# Sequence variants of a nanobody designed against Cas2

The target is the CRISPR-associated endoribonuclease Cas2.

Target sequence: MAQGRKRYLVAYDIRDSKRLRKVHKTMLGYGWSMQYSVFICDLDVMELIAMKTELAEIIHHAEDSIAMIDIGDPSQRGSGCFQFMGAAIPLPTSGPVIL

Starting nanobody, numbered sequentially along the chain: EVQLVESGGGLVQPGGSLRLSCAASGFTFDDYAMSWVRQAPGKGLEWIGRIYPLHAAIYNPSLKSLVTISRDNSKNTLYLQMNSLRAEDTATYYCARVRPGGGFEWYGSIGALDYWGQGTTVTVSS

Co-folded model of the target and the binder:
Amino acid sequence: MAQGRKRYLVAYDIRDSKRLRKVHKTMLGYGWSMQYSVFICDLDVMELIAMKTELAEIIHHAEDSIAMIDIGDPSQRGSGCFQFMGAAIPLPTSGPVIL
Amino acid sequence: EVQLVESGGGLVQPGGSLRLSCAASGFTFDDYAMSWVRQAPGKGLEWIGRIYPLHAAIYNPSLKSLVTISRDNSKNTLYLQMNSLRAEDTATYYCARVRPGGGFEWYGSIGALDYWGQGTTVTVSS
């Protein structure tokens, strides 16, 4: 049931403060905040469609931008593709916890 | 104090329809994804679907043709419309809130749900 999820880096530049707050709140429903406008999301195709649909209702399509970067399978792609400067932000683990 | 109160359950004949409601209070409802979950007598929990603040919804594939989840953010109310009901749909139906940060978790995981209603019972029987 959790199969088929990919990890996305989602970064956005929203030109209006009201739309920006609404995008941020929406993104909290889909992912983990790495920075205010940068999220890590583990999404299957249904979750990705839902996120895109909701974001499309908020943004101004001529002024705002959202980049969604598929950074691969969460189980294969650890933190090795990230480098941080300044305060280090722990990255989320993926998948169910097996105890 | 977060509260979720389900209503609209009862006895319905096979083939019938029913709409459940969930009244939310004690939090900013339109900031949260919400889920419906059911539990048939003697069975485990079965996730029905999740609805996001701007109305996108994801359903359990086995139930997708039978149910529709909607929300009215102005009334702080979550709805579950059920059609063509069968005896196997007899269950207690719960609404639940997706916790802050729970949106990262897979939508079928009950671990993402922090507050639950008391449940409303639906019985499908002739």
């Amino acid at each position: 049931m959790a199969q088929g999820r990919k990890r996305y880096l989602v970064a956005y530049d929203i030109r209006d403060s009201k739309r920006l707050r609404k995008v941020h709140k929406t993104m909290l429903g889909y992912g983990w905040s790495m920075q205010y406008s940068v999220f890590i999301c583990d999404l299957d195709v249904m979750e990705l469609i839902a996120m895109k649909t909701e974001l499309a209702e908020i943004i101004h399509h001529a002024e705002d931008s959202i980049a969604m970067i598929d950074i691969g399978d969460p189980s294969q792609r650890g933190s090795g593709c990230f480098q941080f400067m300044g305060a280090a932000i722990p990255l989320p683990t993926s998948g169910p916890v097996i105890l | 104090e977060v509260q979720l109160v389900e209503s609209g359950g009862g006895l319905v004949q096979p083939g019938g329809s029913l709409r459940l409601s969930c009244a939310a209070s004690g939090f900013t409802f339109d900031d949260y994804a919400m889920s419906w979950v059911r539990q048939a007598p003697g069975k485990g929990l079965e996730w029905i679907g999740r609805i996001y603040p701007l109305h996108a919804a994801i359903y359990n594939p086995s139930l997708k043709s039978l149910v529709t989840i909607s929300r009215d953010n102005s009334k702080n109310t979550l709805y579950l419309q059920m059609n063509s009901l069968r005896a196997e749909d007899t269950a207690t139906y719960y609404c639940a809130r997706v916790r802050p940060g729970g949106g990262f978790e897979w939508y079928g995981s009950i671990g993402a749900l922090d507050y639950w209603g008391q449940g409303t019972t639906v019985t499908v029987s002739s």

All structures and binding outcomes described here are computational predictions, not assay results.

## Variant 1

For isoleucine 58 to leucine, phenylalanine 104 to serine and tryptophan 106 to serine, the predicted change in binding is a large decrease. In the starting nanobody, Ile58 of CDR2 rests on target Met46, Glu47 and Ala50. In CDR3, Phe104 covers a target patch around Trp32, and Trp106 lies against target Met1, Ala2 and Arg5. The variant has no reliable pose, perhaps because it sheds two aromatic rings at once.

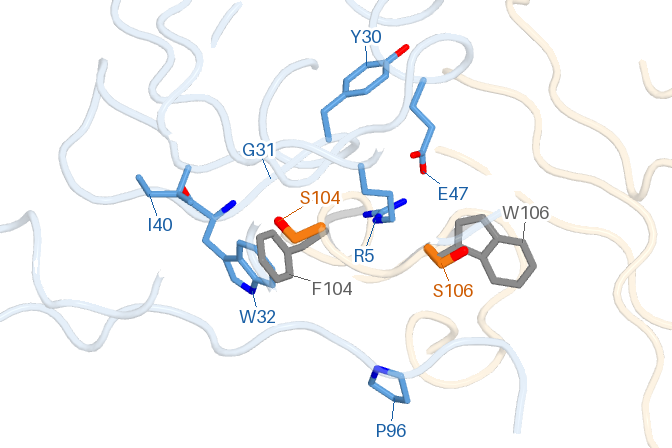
Phenylalanine 104 and tryptophan 106 to serine near target Arg5 and Trp32, with old side chains gray, new ones orange and target residues blue. Throughout, dashed lines are the polar contacts of just the one model drawn; some don't hold up in repeat predictions, and the text doesn't count them.

## Variant 2

In terms of predicted binding, tyrosine 107 to arginine is a step backward from the incumbent, still the starting design. The CDR3 tyrosine hydrogen-bonds to target Asp44 and packs against it and Glu47. Arginine forms salt bridges with both, and binder Gly101 gains a backbone hydrogen bond to target Leu28. These seemingly favorable contacts do not explain the decline.

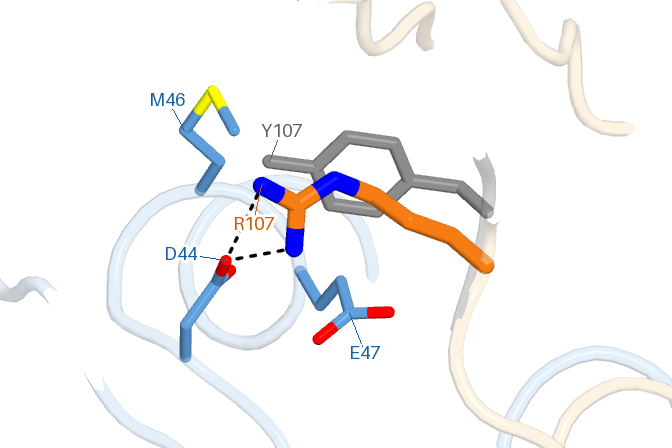
Tyrosine 107 to arginine beside target Asp44, Met46 and Glu47.

## Variant 3

Modelled affinity after leucine 54 to aspartate, isoleucine 58 to alanine and tyrosine 59 to phenylalanine stands far below the incumbent's. Binder Leu54 had packed against target Lys22, Glu54 and Ile58, whereas binder Tyr59 only grazed target Met46. No convincing complex emerges. A carboxylate beside target Glu54 could be repelled, though the three CDR2 mutations cannot be separated.

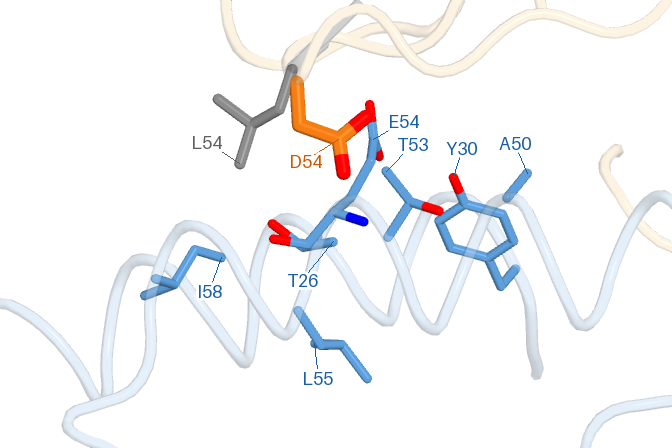
Leucine 54 to aspartate, laid onto the incumbent's pose near target Glu54 and Ile58.

## Variant 4

There is reason to expect that aspartate 31 to serine, leucine 54 to proline and tyrosine 107 to phenylalanine together make binding much weaker. The variant cannot be placed with confidence. Serine forfeits the CDR1 salt bridge to target Lys25, and phenylalanine lacks a hydroxyl for target Asp44. Proline may also distort the backbone that bonds to target Glu54.

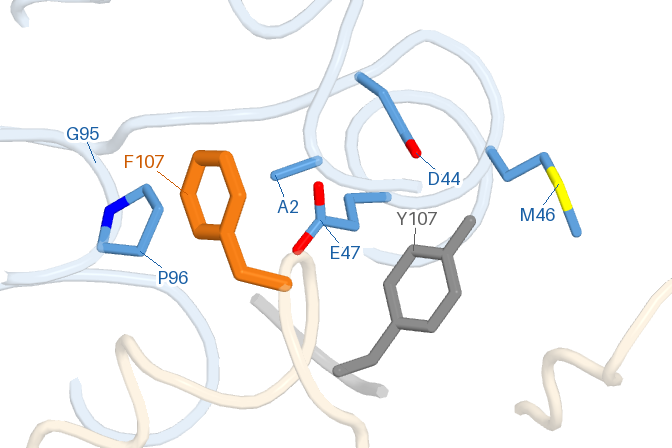
Tyrosine 107 to phenylalanine, superimposed on the incumbent's pose near target Asp44 and Glu47.

## Variant 5

With proline 53 to leucine and phenylalanine 104 to glycine, computed binding increases, and this variant becomes the incumbent. In CDR2, Pro53 had only brushed target Glu54, while Leu53 packs against target Lys25. Gly104 gives up the ring's packing but keeps the backbone hydrogen bond to target Arg5. The gain could reflect the new leucine contact, a freer CDR3 loop or both.

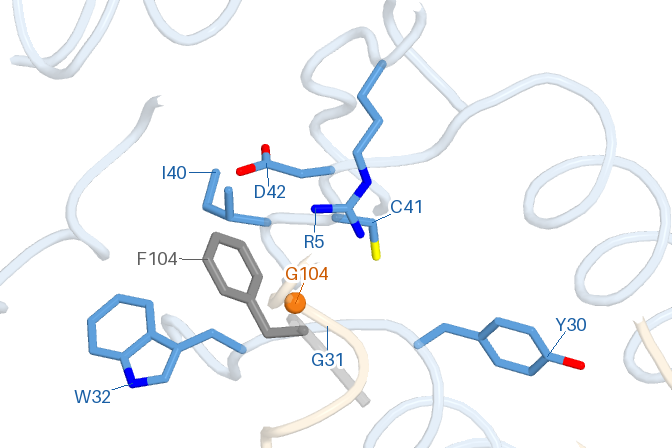
Phenylalanine 104 to glycine near target Arg5, Trp32 and Ile40.

## Variant 6

Leucine 53 to valine with tryptophan 106 to serine is a large step backward in predicted binding. Val53 meets target Thr26 in place of Lys25, and Ser106 retains only glancing contact where the indole covered the target's N-terminus. Binder Tyr52 gains packing against target Glu54, but binder Leu54 loses target Lys22. Reduced packing in either loop may be responsible.

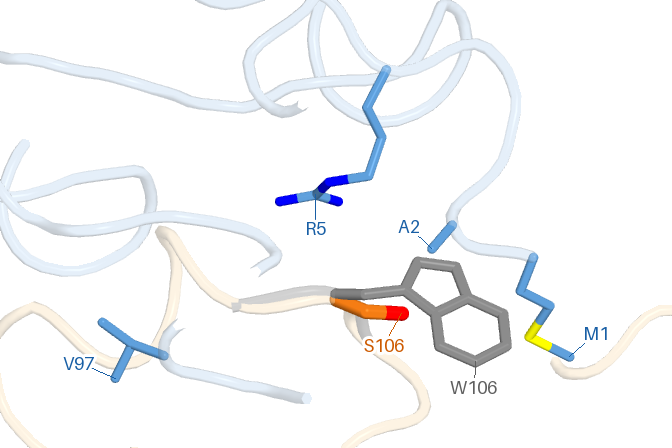
Tryptophan 106 to serine near target Met1, Ala2 and Arg5.

## Variant 7

Predicted affinity after glycine 101 to aspartate, tyrosine 107 to arginine and serine 109 to asparagine stands above the incumbent's, and all three CDR3 mutations are carried forward. Arg107 again pairs with target Asp44 and Glu47, Asp101 lightly touches target Trp32, and Asn109 has no persistent contact. Since arginine alone was unfavorable in variant 2, its companions or the altered background probably matter.

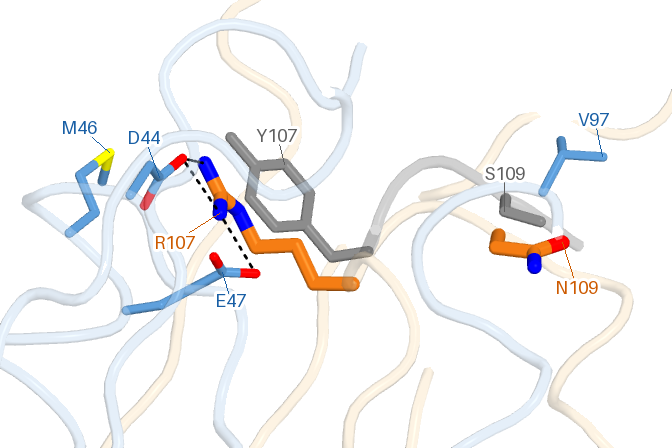
Tyrosine 107 to arginine and serine 109 to asparagine, with target Asp44, Glu47 and Val97.

## Variant 8

Reverting aspartate 101 to glycine is expected to weaken binding, so Asp101 stays. Neither residue makes much direct contact here, but the reversion costs binder Gly104 its backbone hydrogen bond to target Arg5. This single mutation isolates a contribution from the aspartate, which may work by holding CDR3 in a suitable shape.

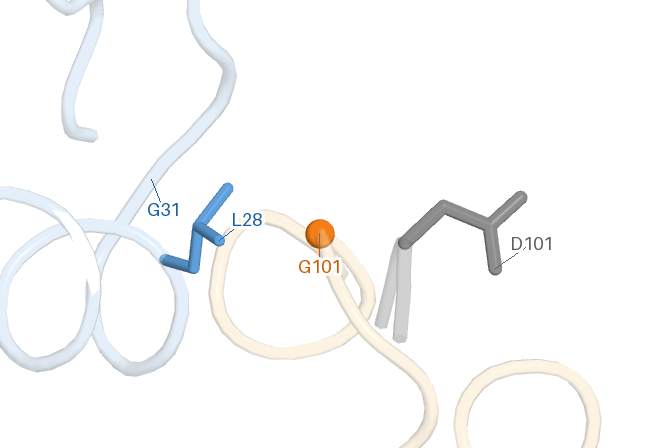
Aspartate 101 to glycine near target Leu28 and Gly31.

## Variant 9

For aspartate 101 to lysine and arginine 107 to phenylalanine, the modelled change in binding is a large decrease. Lys101 packs along target Tyr30, Gly31 and Trp32 but brings positive charge close to target Arg5, which loses its bond to binder Gly104. Phe107 trades the arginine's salt bridges for contact with target Val97. The pose shifts, and although binder Arg50 now pairs with target Glu47, poorer charge matching is a plausible cause.

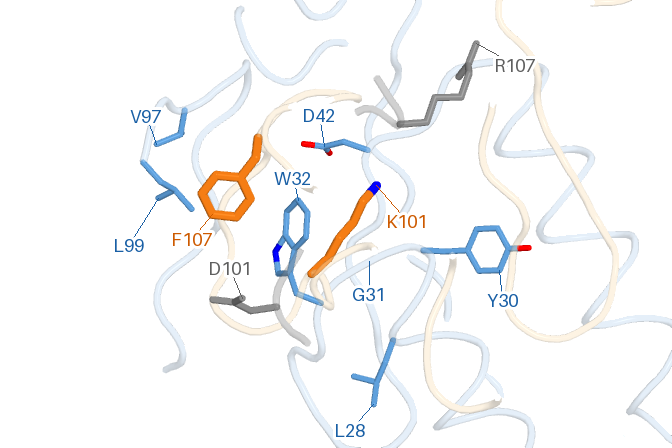
Aspartate 101 to lysine and arginine 107 to phenylalanine, with target Tyr30, Trp32 and Val97.

## Variant 10

In terms of computed binding, alanine 56 to glycine with tryptophan 106 to glycine is a major setback. Binder Ala56 had fitted against target Ala50 and Glu54, while Trp106 hydrogen-bonded to the backbone of target Met1. No dependable pose remains. The glycines remove side-chain contacts and may loosen CDR2 and CDR3 simultaneously.

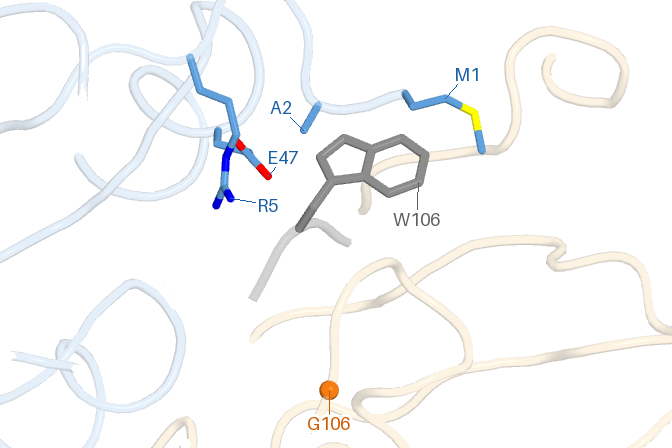
Tryptophan 106 to glycine, laid onto the incumbent's pose near target Met1, Ala2 and Arg5.

## Variant 11

Computed affinity after alanine 33 to proline stands above the incumbent's, and the mutation is retained. The CDR1 alanine has no lasting target contact, and proline merely skims target Gly29. Contacts therefore explain little, although the ring may restrict the backbone to a conformation suited to binding.

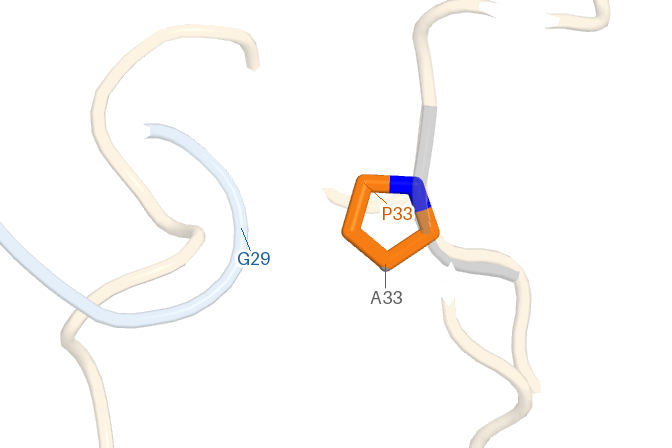
Alanine 33 to proline beside target Gly29.

## Variant 12

There is reason to expect that histidine 55 to glycine, isoleucine 58 to leucine and tryptophan 106 to glycine leave binding about the same, so the incumbent stays. Gly55 preserves the backbone hydrogen bond to target Glu54, and Leu58 preserves packing against target Met46 and Glu47. Gly106 loses most of the tryptophan's contacts, so the indole appears dispensable in this background, unless the other mutations compensate.

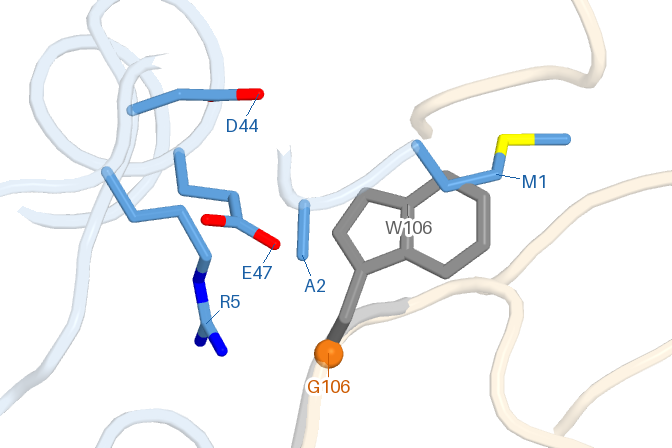
Tryptophan 106 to glycine with target Met1, Arg5 and Glu47.

## Variant 13

With tyrosine 52 to phenylalanine, leucine 54 to serine and tryptophan 106 to serine, predicted binding falls sharply. The variant finds no well-defined position on the target. Binder Tyr52 had rested on target Gly29 and Tyr30, and Leu54 had spanned the target helices bearing Lys22 and Glu54. Because variant 12 tolerates losing the indole, suspicion falls on the CDR2 mutations, though neither is isolated.

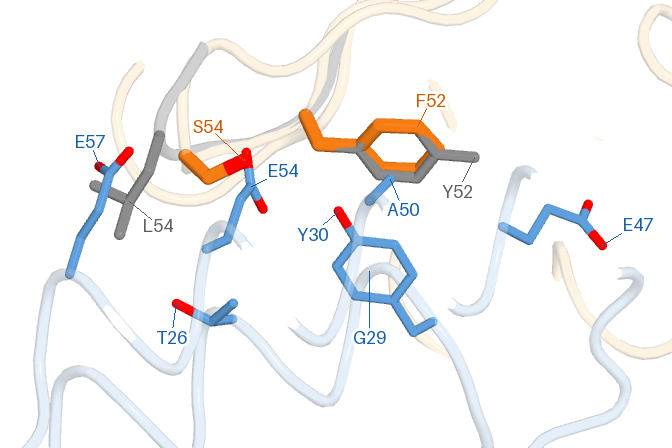
Tyrosine 52 to phenylalanine and leucine 54 to serine, overlaid on the incumbent's pose near target Tyr30 and Glu54.

## Variant 14

Combining leucine 53 to glycine, alanine 56 to methionine and glycine 104 to alanine is a long step backward in modelled binding. No trustworthy pose results. Glycine removes the side chain that met target Lys25, methionine may crowd target Ala50 and Glu54, and alanine may disturb the backbone bonded to target Arg5. Any of these could contribute.

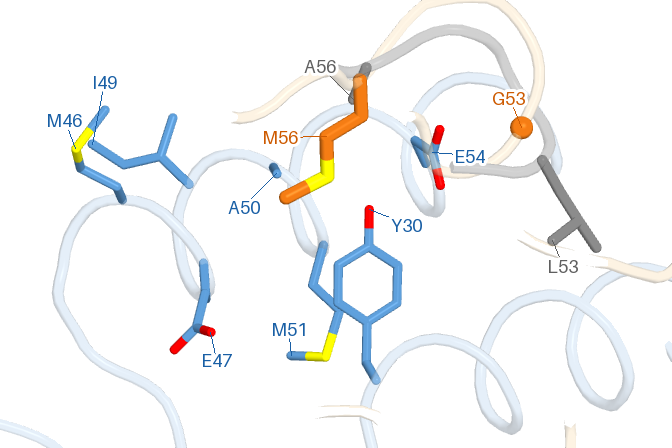
Alanine 56 to methionine and leucine 53 to glycine, laid onto the incumbent's pose near target Tyr30, Ala50 and Glu54.

## Variant 15

Predicted affinity after glycine 104 to leucine stands far below the incumbent's. Leucine reaches target Trp32 and Pro92, but the bond to target Arg5 disappears and the pose shifts. Binder Trp106 loses packing with target Met1 and Ala2, and Arg107 its salt bridge to target Asp44, losses that new CDR2 contacts apparently fail to offset. The original Phe104 kept its bond to target Arg5, so side-chain shape or loop context may matter more than bulk alone.

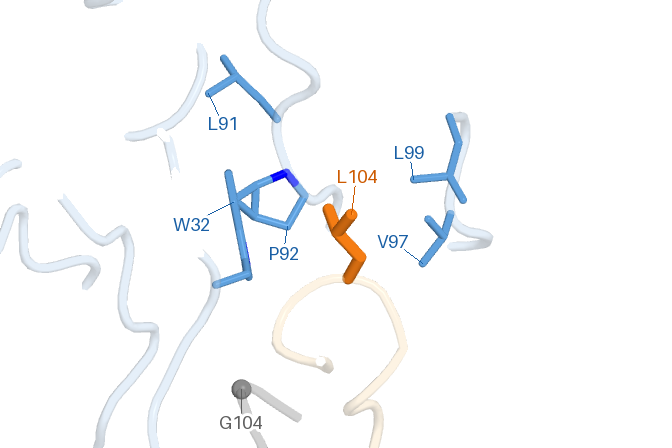
Glycine 104 to leucine near target Trp32 and Pro92, with the old binder laid onto the new pose.

## Variant 16

Leucine 53 to phenylalanine, alanine 56 to proline and arginine 107 to tryptophan are together expected to weaken binding greatly. The nanobody adopts a different pose, in which Phe53 has no stable contact and Trp107 lies against target Trp32, Ile40 and Pro92 instead of the acidic pair. Pro56 lacks an amide hydrogen, which may explain the loss of its backbone bond to target Glu54.

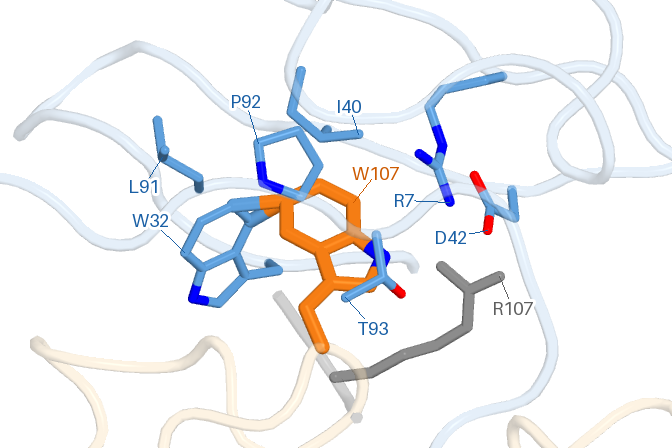
Arginine 107 to tryptophan near target Trp32, Ile40 and Pro92, with the old binder laid onto the new pose.

## The final design and what the predictions favor

Variant 11 ranks highest, with a confidently modelled interface and far better predicted binding than the start. It carries Pro33, Leu53, Asp101, Gly104, Arg107 and Asn109. In its model, binder Asp101 makes a backbone hydrogen bond with target Trp32, against which binder Glu105 also packs.

Final sequence: EVQLVESGGGLVQPGGSLRLSCAASGFTFDDYPMSWVRQAPGKGLEWIGRIYLLHAAIYNPSLKSLVTISRDNSKNTLYLQMNSLRAEDTATYYCARVRPDGGGEWRGNIGALDYWGQGTTVTVSS

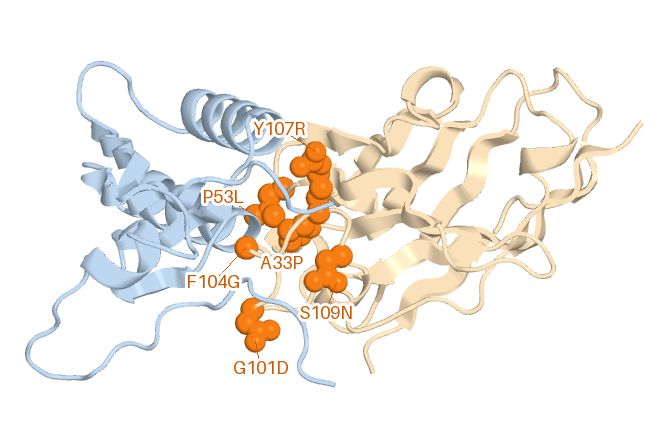
The final complex, with the target pale blue, the binder pale orange and side chains that differ from the start as orange spheres.

Against the target's helices, the predictions favor a largely hydrophobic CDR2: tyrosine at 52, leucines at 53 and 54, a small alanine at 56 and an aliphatic residue at 58. The backbone of binder residues 54 to 56 bonds to target Glu54, while an acid at binder position 31 pairs with target Lys25. These preferences rest on contacts and combined mutations, so each is tentative. Proline at 33 is supported by a single mutation.

In CDR3, the predictions favor aspartate at 101 and glycine at 104, a pairing that preserves the backbone bond to target Arg5. Position 107 suits a hydrogen-bond donor for target Asp44, with arginine favored only alongside other mutations. Tryptophan at 106 covers the target's N-terminus but is replaceable in at least one combination.

The predictions argue against leucine at 104 and glycine at 101. Less directly, they also disfavor polar residues or proline at 54, bulk or proline at 56, and positive charge near target Arg5.